Substitutions in a nanobody against a Burkholderiales acyl-CoA dehydrogenase

The target is an acyl-CoA dehydrogenase from Burkholderiales, possibly just one domain of the enzyme. The site is largely helical and mixes hydrophobic, polar and positively charged side chains. The binder is a nanobody of 114 residues. All structures and binding changes here are computed, and none is measured in a laboratory.

Target sequence: MLLEVLTPIAKSWPSEWCLEANSLAIQVHGGYGYTRDFPVEQYWRDNRLNMIHEGTHGIQGLDLLGRKVVMDGGAGLKLLATTIHHTIARAGQAAGLAEHGAALAAALQRLGAATQAAWSTGEPEDALANATPYLQAFGHVVLAWTWLEVALAAQAAAGQPAAFVQGKLQACRYFFAFELPKIDAWLGVVASRSAVCRDMQEDWF

Starting nanobody: QVQLQESGGGLVQAGGSLRLSCAASGSVESDDAMGWYRQAPGKQREFVAISDDRRIDYAGSVKGRFTISRDNAKNTVYLQMNSLEPEDTAVYYCNVAKLFNEYWGQGTQVTVSA

In silico complex, binder last:
């Protein structure tokens, strides 16, 4: 069940996020990134091709919003949300992570409100009009959750170099500060049920 | 759309025990997360315990002394608090995390005297 909800995100978002993360790693490490991370460079090229060959983000967004979220009465989405809430609770006990937990809870609430707004007319055409920004926002919420789990694990890790731990914590802060806020614009479009793309006519070009 | 009512708070001597209850009204399912938080005077609210039908998590400071449990037929979550210490003195809040939303009770006072 949880896998079914995450599959559209896994096909789309890991490729895009891996490219961004690898770019940041290369910028930080300079030549070290190139010499030690040959599999990373190969993975970056493979991810680009996967995005081209696996179809469009639009198709993955339609699958997520139109099927996976509503499948089995929303059971998969419920399991994901419950799992995220356990992470948020644990973050409230961890030094410096409680604010990230609060931000993730707020992001989850906004995602839920946009999902309900998208389906408010009961018409699939209205609900699915903006599936691509929905996939982007949903994926960012899942990635924020993943970064919070990484941060919790890094703080609990014994025997890891201090620089490795600090790197993970800083990447978590970066995602919450720079990437997670992007969902507001995407979810605004989703909640509006904008018909701009759906109503476009071929002969207007 | 979920209302929560805590009970079972009170005054207890150090080393004693209390059992808190939280009855939920409205739609709460066994796979919704229910939990307990507490807030001591002058401090931020802190996590105590959270449970759903698959897993339980505890705060490190209460692990081994406190036990969370649920009666799904009654939509009720419990917190059994043993070996209480003065530092456990706080208002204890019930929480339900349902899909994208959280719901909170009004709290029950627990006071542990030395």
């Amino acid at each position: 069940m949880l896998l079914e909800v995450l599959t559209p995100i896994a096909k789309s978002w890991p490729s895009e996020w891996c490219l961004e993360a690898n770019s940041l790693a290369i910028q930080v490490h300079g030549g070290y990134g190139y010499t030690r991370d040959f599999p990373v460079e190969q993975y970056w090229r493979d991810n680009r091709l996967n995005m081209i060959h696996e179809g469009t983000h639009g198709i993955q967004g339609l699958d997520l919003l139109g099927r996976k979220v509503v499948m089995d009465g929303g059971a998969g989405l419920k399991l994901l949300a419950t799992t995220i809430h356990h992470t948020i609770a644990r973050a409230g006990q961890a030094a410096g992570l409680a604010e990230h937990g609060a931000a993730l809870a707020a992001a989850l609430q906004r995602l839920g409100a946009a999902t309900q707004a998208a389906w408010s007319t009961g018409e699939p055409e209205d609900a699915l009009a903006n599936a691509t920004p929905y996939l982007q926002a949903f994926g960012h919420v899942v990635l924020a959750w993943t970064w919070l789990e990484v941060a919790l694990a890094a703080q609990a890790a014994a025997g890891q170099p201090a620089a490795f731990v600090q790197g993970k914590l800083q990447a978590c802060r970066y995602f919450f500060a720079f990437e997670l806020p992007k969902i507001d614009a995407w979810l605004g479009v989703v909640a509006s049920r904008s018909a701009v793309c759906r109503d476009m006519q071929e002969d207007w070009f | 759309q979920v209302q929560l009512q805590e009970s079972g708070g009170g005054l207890v001597q150090a080393g004693g025990s209390l059992r808190l209850s939280c009855a939920a009204s409205g739609s709460v399912e066994s796979d919704d997360a229910m939990g307990w938080y507490r807030q001591a005077p002058g401090k931020q609210r802190e996590f105590v315990a959270i449970s759903d039908d698959r897993r339980i998590d505890y705060a490190g400071s209460v692990k081994g002394r406190f036990t969370i449990s649920r009666d799904n037929a009654k939509n009720t979550v419990y917190l059994q608090m043993n070996s209480l210490e003065p530092e456990d003195t706080a208002v204890y809040y019930c929480n339900v995390a349902k899909l994208f939303n959280e719901y909170w009770g009004q709290g029950t006072q627990v006071t542990v005297s030395a």

Numbering runs sequentially along each chain, without an antibody numbering scheme. Residues belong to the binder unless marked as the target's. Each candidate is built on and compared with the current lead, initially the starting nanobody.

What does Asn101Asp do to the binder's affinity for the target? Prediction: it lowers it. Asn101, in CDR3, only grazes target His85 and Gln109, and the candidate has no reliable docked position. Such faint contacts do little to explain the loss, though burying a new charge may be costly.

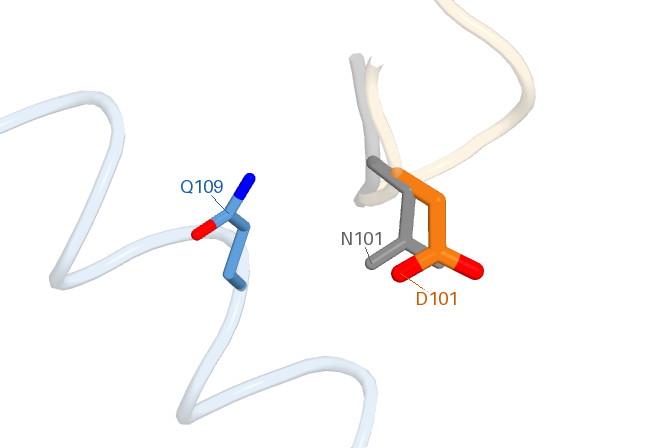
Asn101Asp beside target Gln109, with the old side chain gray, the new one orange and target residues blue. Only one of the repeated predictions is pictured each time, with dashes for its possible hydrogen bonds; only those that persist from model to model count as bonds in the text.

Do Ile50Val, Arg54Thr and Glu102Thr together compromise recognition of the target? Prediction: yes, recognition suffers. In CDR2, Ile50 rests against target His86 and Ala89, and Arg54 against target Leu79, while CDR3's Glu102 meets target His85. The candidate cannot be placed confidently. All three replacements are shorter and may fall short of their partners, but their effects cannot be separated.

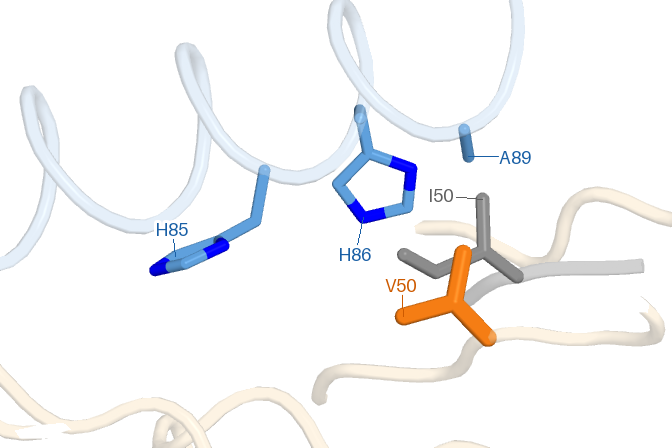
Ile50Val with target His85, His86 and Ala89.

Is Asp57Tyr positive, negative or null for affinity? Prediction: negative, most likely. Asp57, in CDR2, hydrogen-bonds to target His86 and lies against target Arg90. With tyrosine, no dependable pose emerges. A compact carboxylate probably suits this basic neighbourhood better than a large neutral ring.

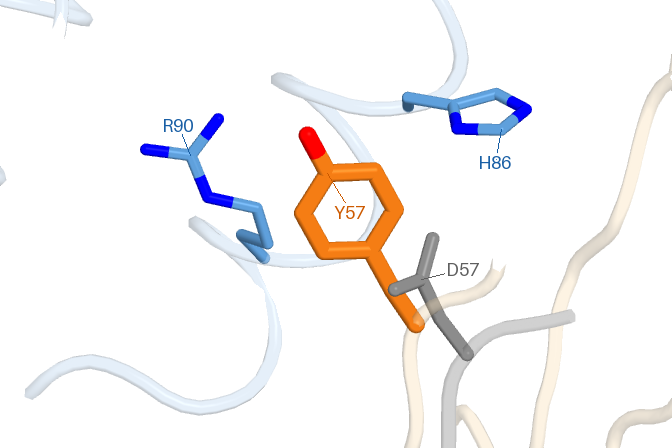
Asp57Tyr with target His86 and Arg90.

Does Tyr58Trp sacrifice binding strength? Prediction: no, strength improves greatly, and this candidate becomes the current lead. Tyr58, in CDR2, has no consistent target contact, whereas Trp58 and nearby Gly60 both form backbone hydrogen bonds to target Gln93. That glutamine gives up its backbone hydrogen bond with Phe47 and its packing with Ala59. Because the new bonds involve backbone, the indole may act indirectly, by adjusting how this segment sits.

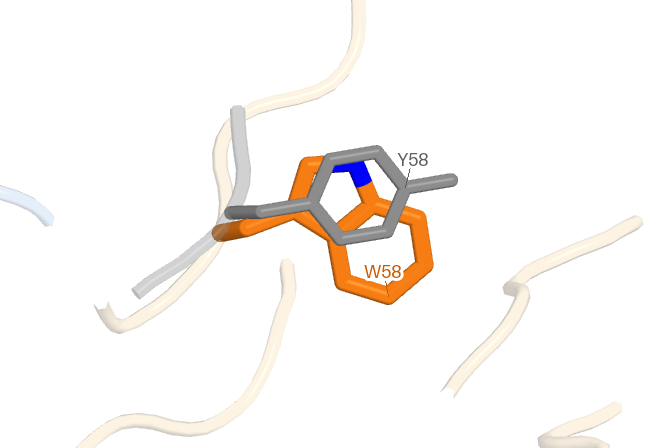
Tyr58Trp, with no target residue near enough to be drawn.

Is complex formation favoured or disfavoured by Arg55Tyr, Ala59Val and Leu99Phe? Prediction: strongly disfavoured. In CDR2, Arg55 lies against target His86 and hydrogen-bonds to it, while Ala59 brushes target Gln93. Leu99, in CDR3, nestles against target Leu77 and Lys78, with a backbone hydrogen bond to target His85. The candidate's placement is uncertain. Crowding by the new rings is plausible, but no single substitution can be blamed.

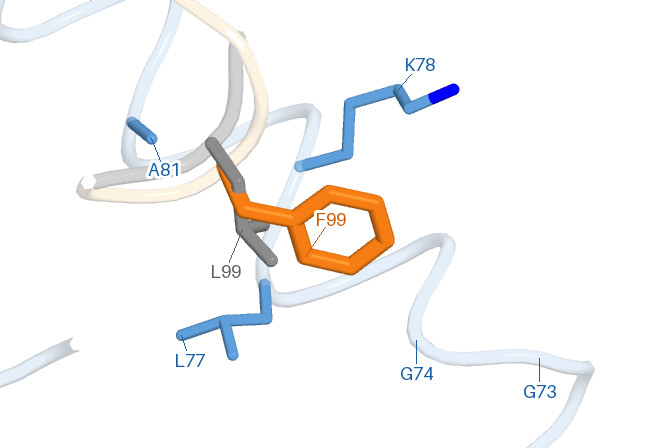
Leu99Phe with target Gly73, Gly74, Leu77, Lys78 and Ala81.

What do Glu29Asp, Arg55Glu and Trp58Tyr do to affinity? Prediction: they lower it sharply, leaving no convincing pose. The set shortens a CDR1 acid that forms a salt bridge with target Lys78, reverses the charge beside target His86, and removes the tryptophan. That reversal at position 58 could account for much of the drop, so little is learned about the other two.

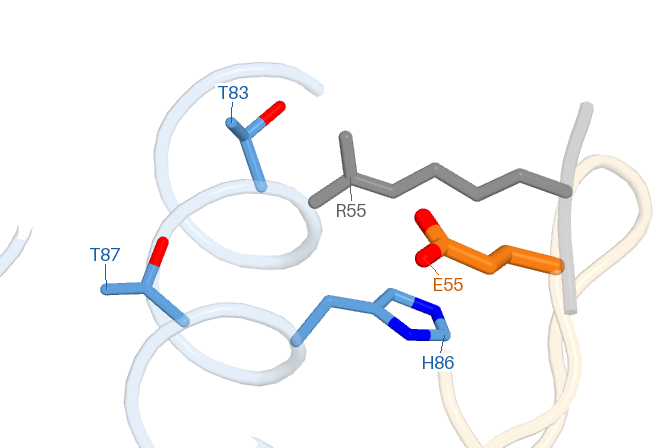
Arg55Glu with target Thr83, His86 and Thr87.

Do Asp31Leu, Asp52Lys and Phe100Met compromise recognition? Prediction: yes, severely. Asp31, in CDR1, has a salt bridge to target Lys78 and a backbone hydrogen bond to target Thr82. Asp52, in CDR2, touches that threonine and hydrogen-bonds to target His86. Phe100, in CDR3, covers target Leu77, Leu108, Leu111 and Gly112. No trustworthy pose remains. A long, positive lysine may fit poorly beside the histidine, though it is not tested alone.

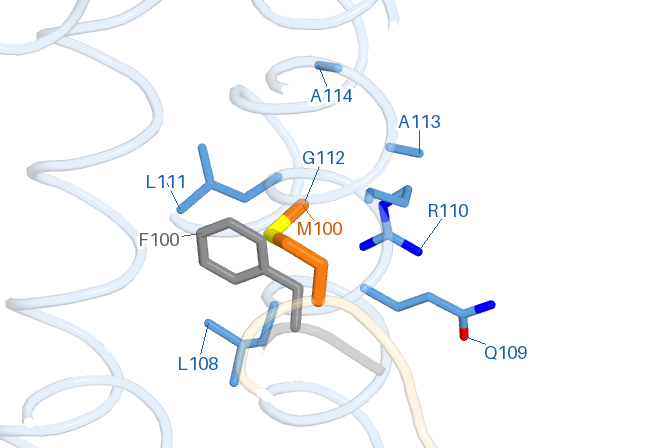
Phe100Met, with the candidate laid onto the earlier design's pose, near target Leu108, Gln109, Leu111, Gly112 and Ala113.

How does Asp52Ser rate for affinity: positive, negative or null? Prediction: null, most likely, so the current lead stays. Serine keeps the hydrogen bond to target His86 and now packs against that residue instead of target Thr82. A small hydrogen-bonding group appears sufficient here, with no need for a charge.

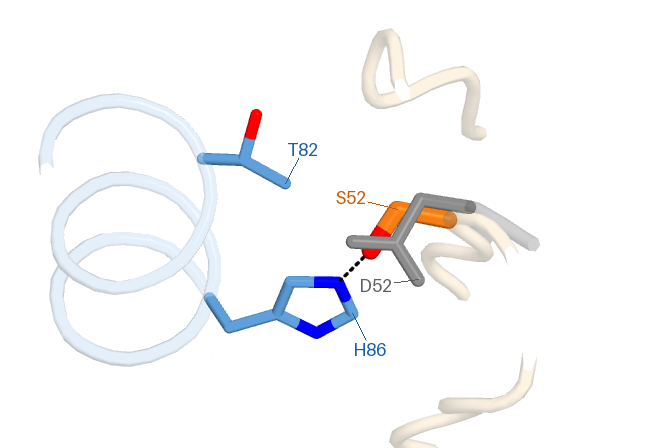
Asp52Ser with target Thr82 and His86.

Do Ala59Leu, Leu99Ile and Asn101Asp sacrifice binding strength? Prediction: yes, a great deal of it. Leu59 makes fuller contact with target Gln93, and Ile99 adds target Ala81 to its neighbours, while Asp101 skims only target Gln109. However, the backbone hydrogen bonds from position 99 to target His85 and from Asp31 to target Thr82 disappear. The extra packing seems not to compensate, and Asn101Asp is already unfavourable alone in the starting nanobody.

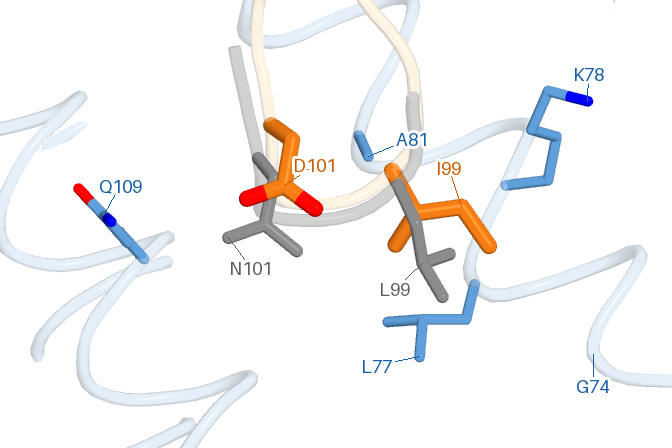
Leu99Ile and Asn101Asp with target Gly74, Leu77, Lys78, Ala81 and Gln109.

Do Arg54Gln, Arg55Leu and Ala97Asn favour or disfavour complex formation? Prediction: they strongly disfavour it. The arginines contact target Leu79 and His86 respectively, and CDR3's Ala97 sits against target His85. The candidate finds no well-defined position. Leucine cannot supply a side-chain hydrogen bond, and asparagine may crowd the space alanine fills, but either explanation is tentative.

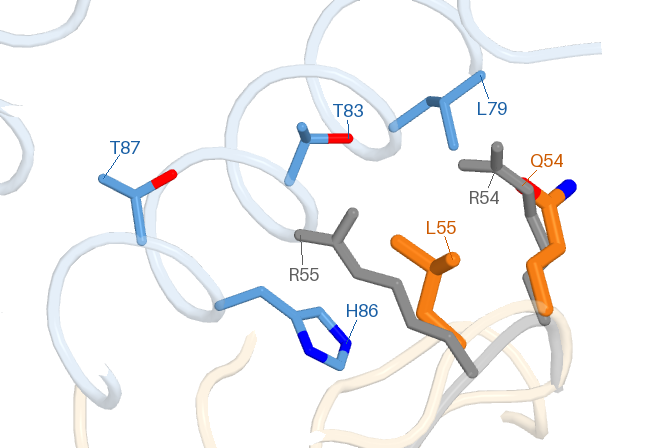
Arg55Leu and Arg54Gln with target Leu79, Thr83, His86 and Thr87.

What happens to affinity with Asp31Lys, Ala33Thr and Ser51Gly? Prediction: it falls steeply, and the docking becomes unreliable. Ala33 in CDR1 and Ser51 in CDR2 have only glancing contacts, with target Thr82 and His86 respectively. Lys31 puts a positive charge where an acid paired with target Lys78, so repulsion is a reasonable suspect, although the other substitutions may contribute.

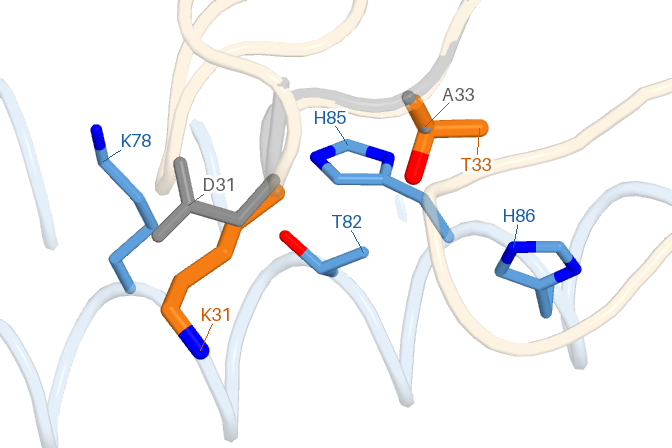
Asp31Lys and Ala33Thr, with the candidate laid onto the earlier design's pose, near target Lys78, Thr82, His85 and His86.

Does Arg54Trp compromise recognition of the target? Prediction: yes, recognition weakens. Tryptophan lies against target Leu79 just as arginine does, and Arg55 gains a hydrogen bond to target Thr83. The contacts do not explain the decline.

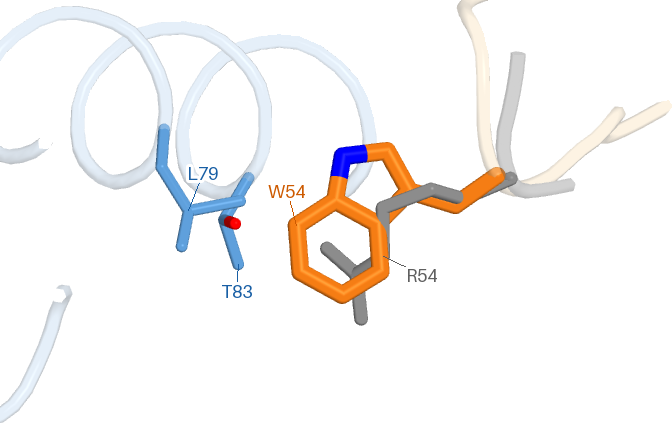
Arg54Trp with target Leu79 and Thr83.

Is Glu29Lys positive, negative or null for affinity? Prediction: strongly negative, most likely. The salt bridge with target Lys78 gives way to two positive charges close together. Target Thr82 also loses its backbone hydrogen bond with Asp31 and its packing with Asp52, which suggests that repulsion disturbs the neighbouring interface.

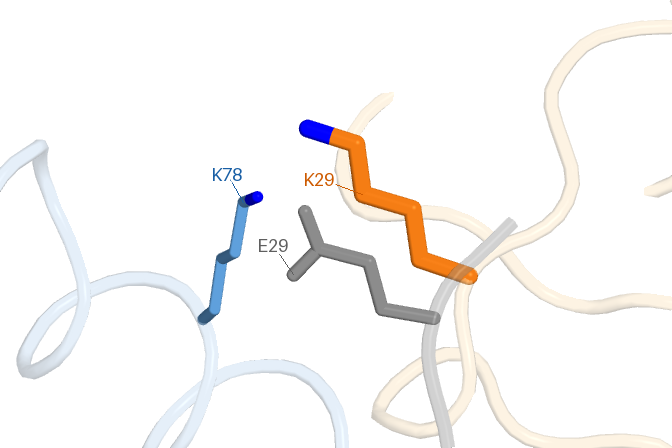
Glu29Lys with target Lys78.

Does Asp52Thr sacrifice binding strength? Prediction: yes, heavily. In place of aspartate's contacts with target Thr82 and His86, there is no credible pose. Since serine is tolerated, the lost charge is an unlikely cause. Threonine's extra methyl group, branching close to the backbone, may crowd the site or misdirect the hydroxyl.

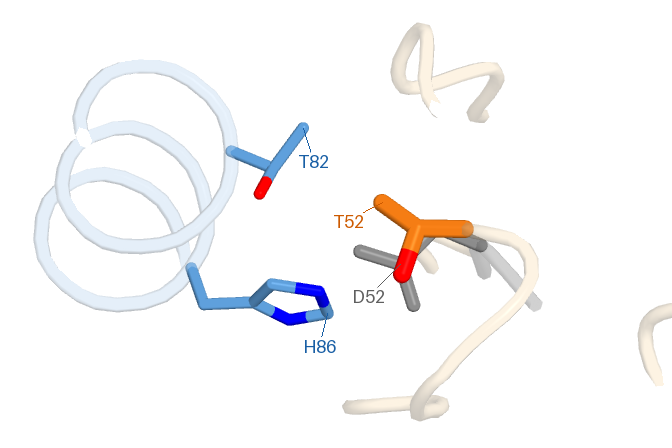
Asp52Thr with target Thr82 and His86.

Is complex formation favoured or disfavoured by Ala33Ser? Prediction: disfavoured. Alanine just reaches target Thr82, and serine adds only faint contacts with target His85 and His86. The hydroxyl forms no hydrogen bond to the target, so it may shed water without repayment.

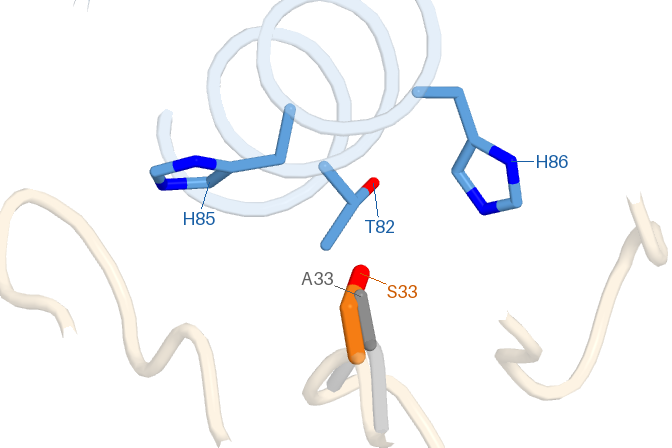
Ala33Ser with target Thr82, His85 and His86.

What do Asp52Ser, Arg54Trp and Phe100Met together do to affinity? Prediction: they raise it, and all three pass into the current lead. Ser52 preserves the hydrogen bond to target His86, and Trp54 spans target Leu79 and Thr83. Met100 meets target Gly112 and Ala113, leaving the three leucines that phenylalanine touches. Individually, Asp52Ser is neutral and Arg54Trp unfavourable, while Phe100Met is never tested alone. Flexible methionine may let the others settle, but the credit belongs to the combination.

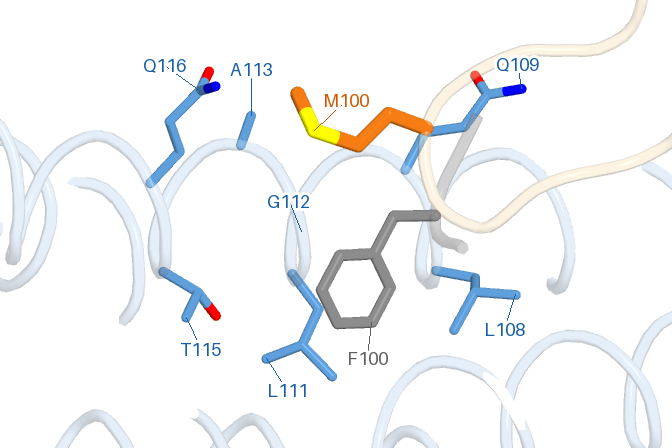
Phe100Met with target Leu108, Gln109, Leu111, Gly112, Ala113, Thr115 and Gln116.

Does Asp31Phe compromise recognition? Prediction: no, recognition improves, and the candidate becomes the current lead. Phe31 has no lasting target contact, and both position 31 and Glu29 lose their salt bridges to target Lys78. Meanwhile, Asp32 packs against that lysine, Ala59 closes on target Gln93, and framework Phe47 gains a hydrogen bond between its backbone and that of target Gly92. The benefit seems to come from the binder reseating itself.

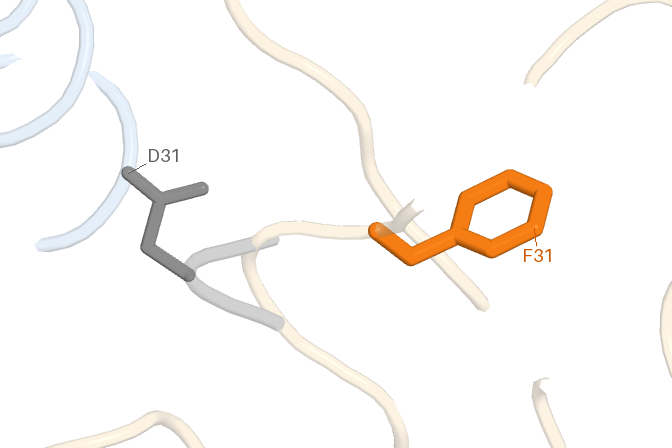
Asp31Phe, with the old binder laid onto the new pose and no target residue near enough to be drawn.

The best design overall carries Asp31Phe, Asp52Ser, Arg54Trp, Tyr58Trp and Phe100Met. Its interface is modelled with confidence, and its predicted binding is far better than the starting nanobody's.

Final nanobody: QVQLQESGGGLVQAGGSLRLSCAASGSVESFDAMGWYRQAPGKQREFVAISSDWRIDWAGSVKGRFTISRDNAKNTVYLQMNSLEPEDTAVYYCNVAKLMNEYWGQGTQVTVSA

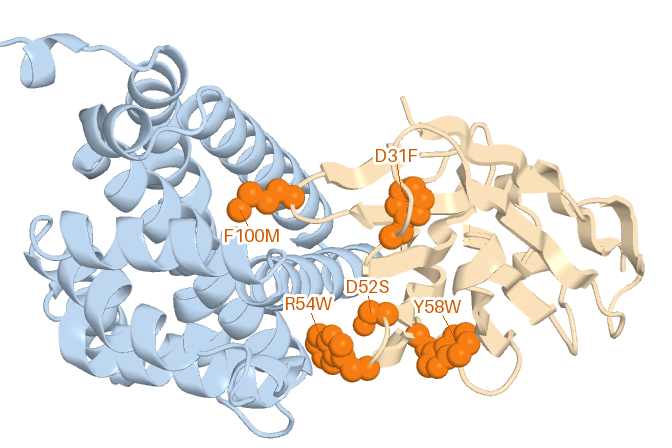
The whole final complex, with the target pale blue, the binder pale orange and side chains that differ from the start as orange spheres.

The predictions favour a binder that surrounds target His86 with a small, unbranched hydrogen-bonding residue at 52, an aspartate at 57, and packing from Ile50 and Arg55. They favour tryptophan at 58, where the segment through Gly60 makes backbone hydrogen bonds to target Gln93, with Phe47 covering target Ala89, Arg90, Gly92 and Gln93. In CDR3, Ala97 and Leu99 hold target His85, and hydrophobic Met100 ends up against target Leu77, Leu108, Leu111 and Gly112. Tryptophan at 54 is favoured only in company with Ser52 and Met100.

At target Lys78, the salt bridge from Asp32 appears sufficient, leaving position 31 free to be phenylalanine, but a nearby positive charge is disfavoured. The predictions also argue against threonine at 52, tyrosine at 57, serine at 33 and aspartate at 101.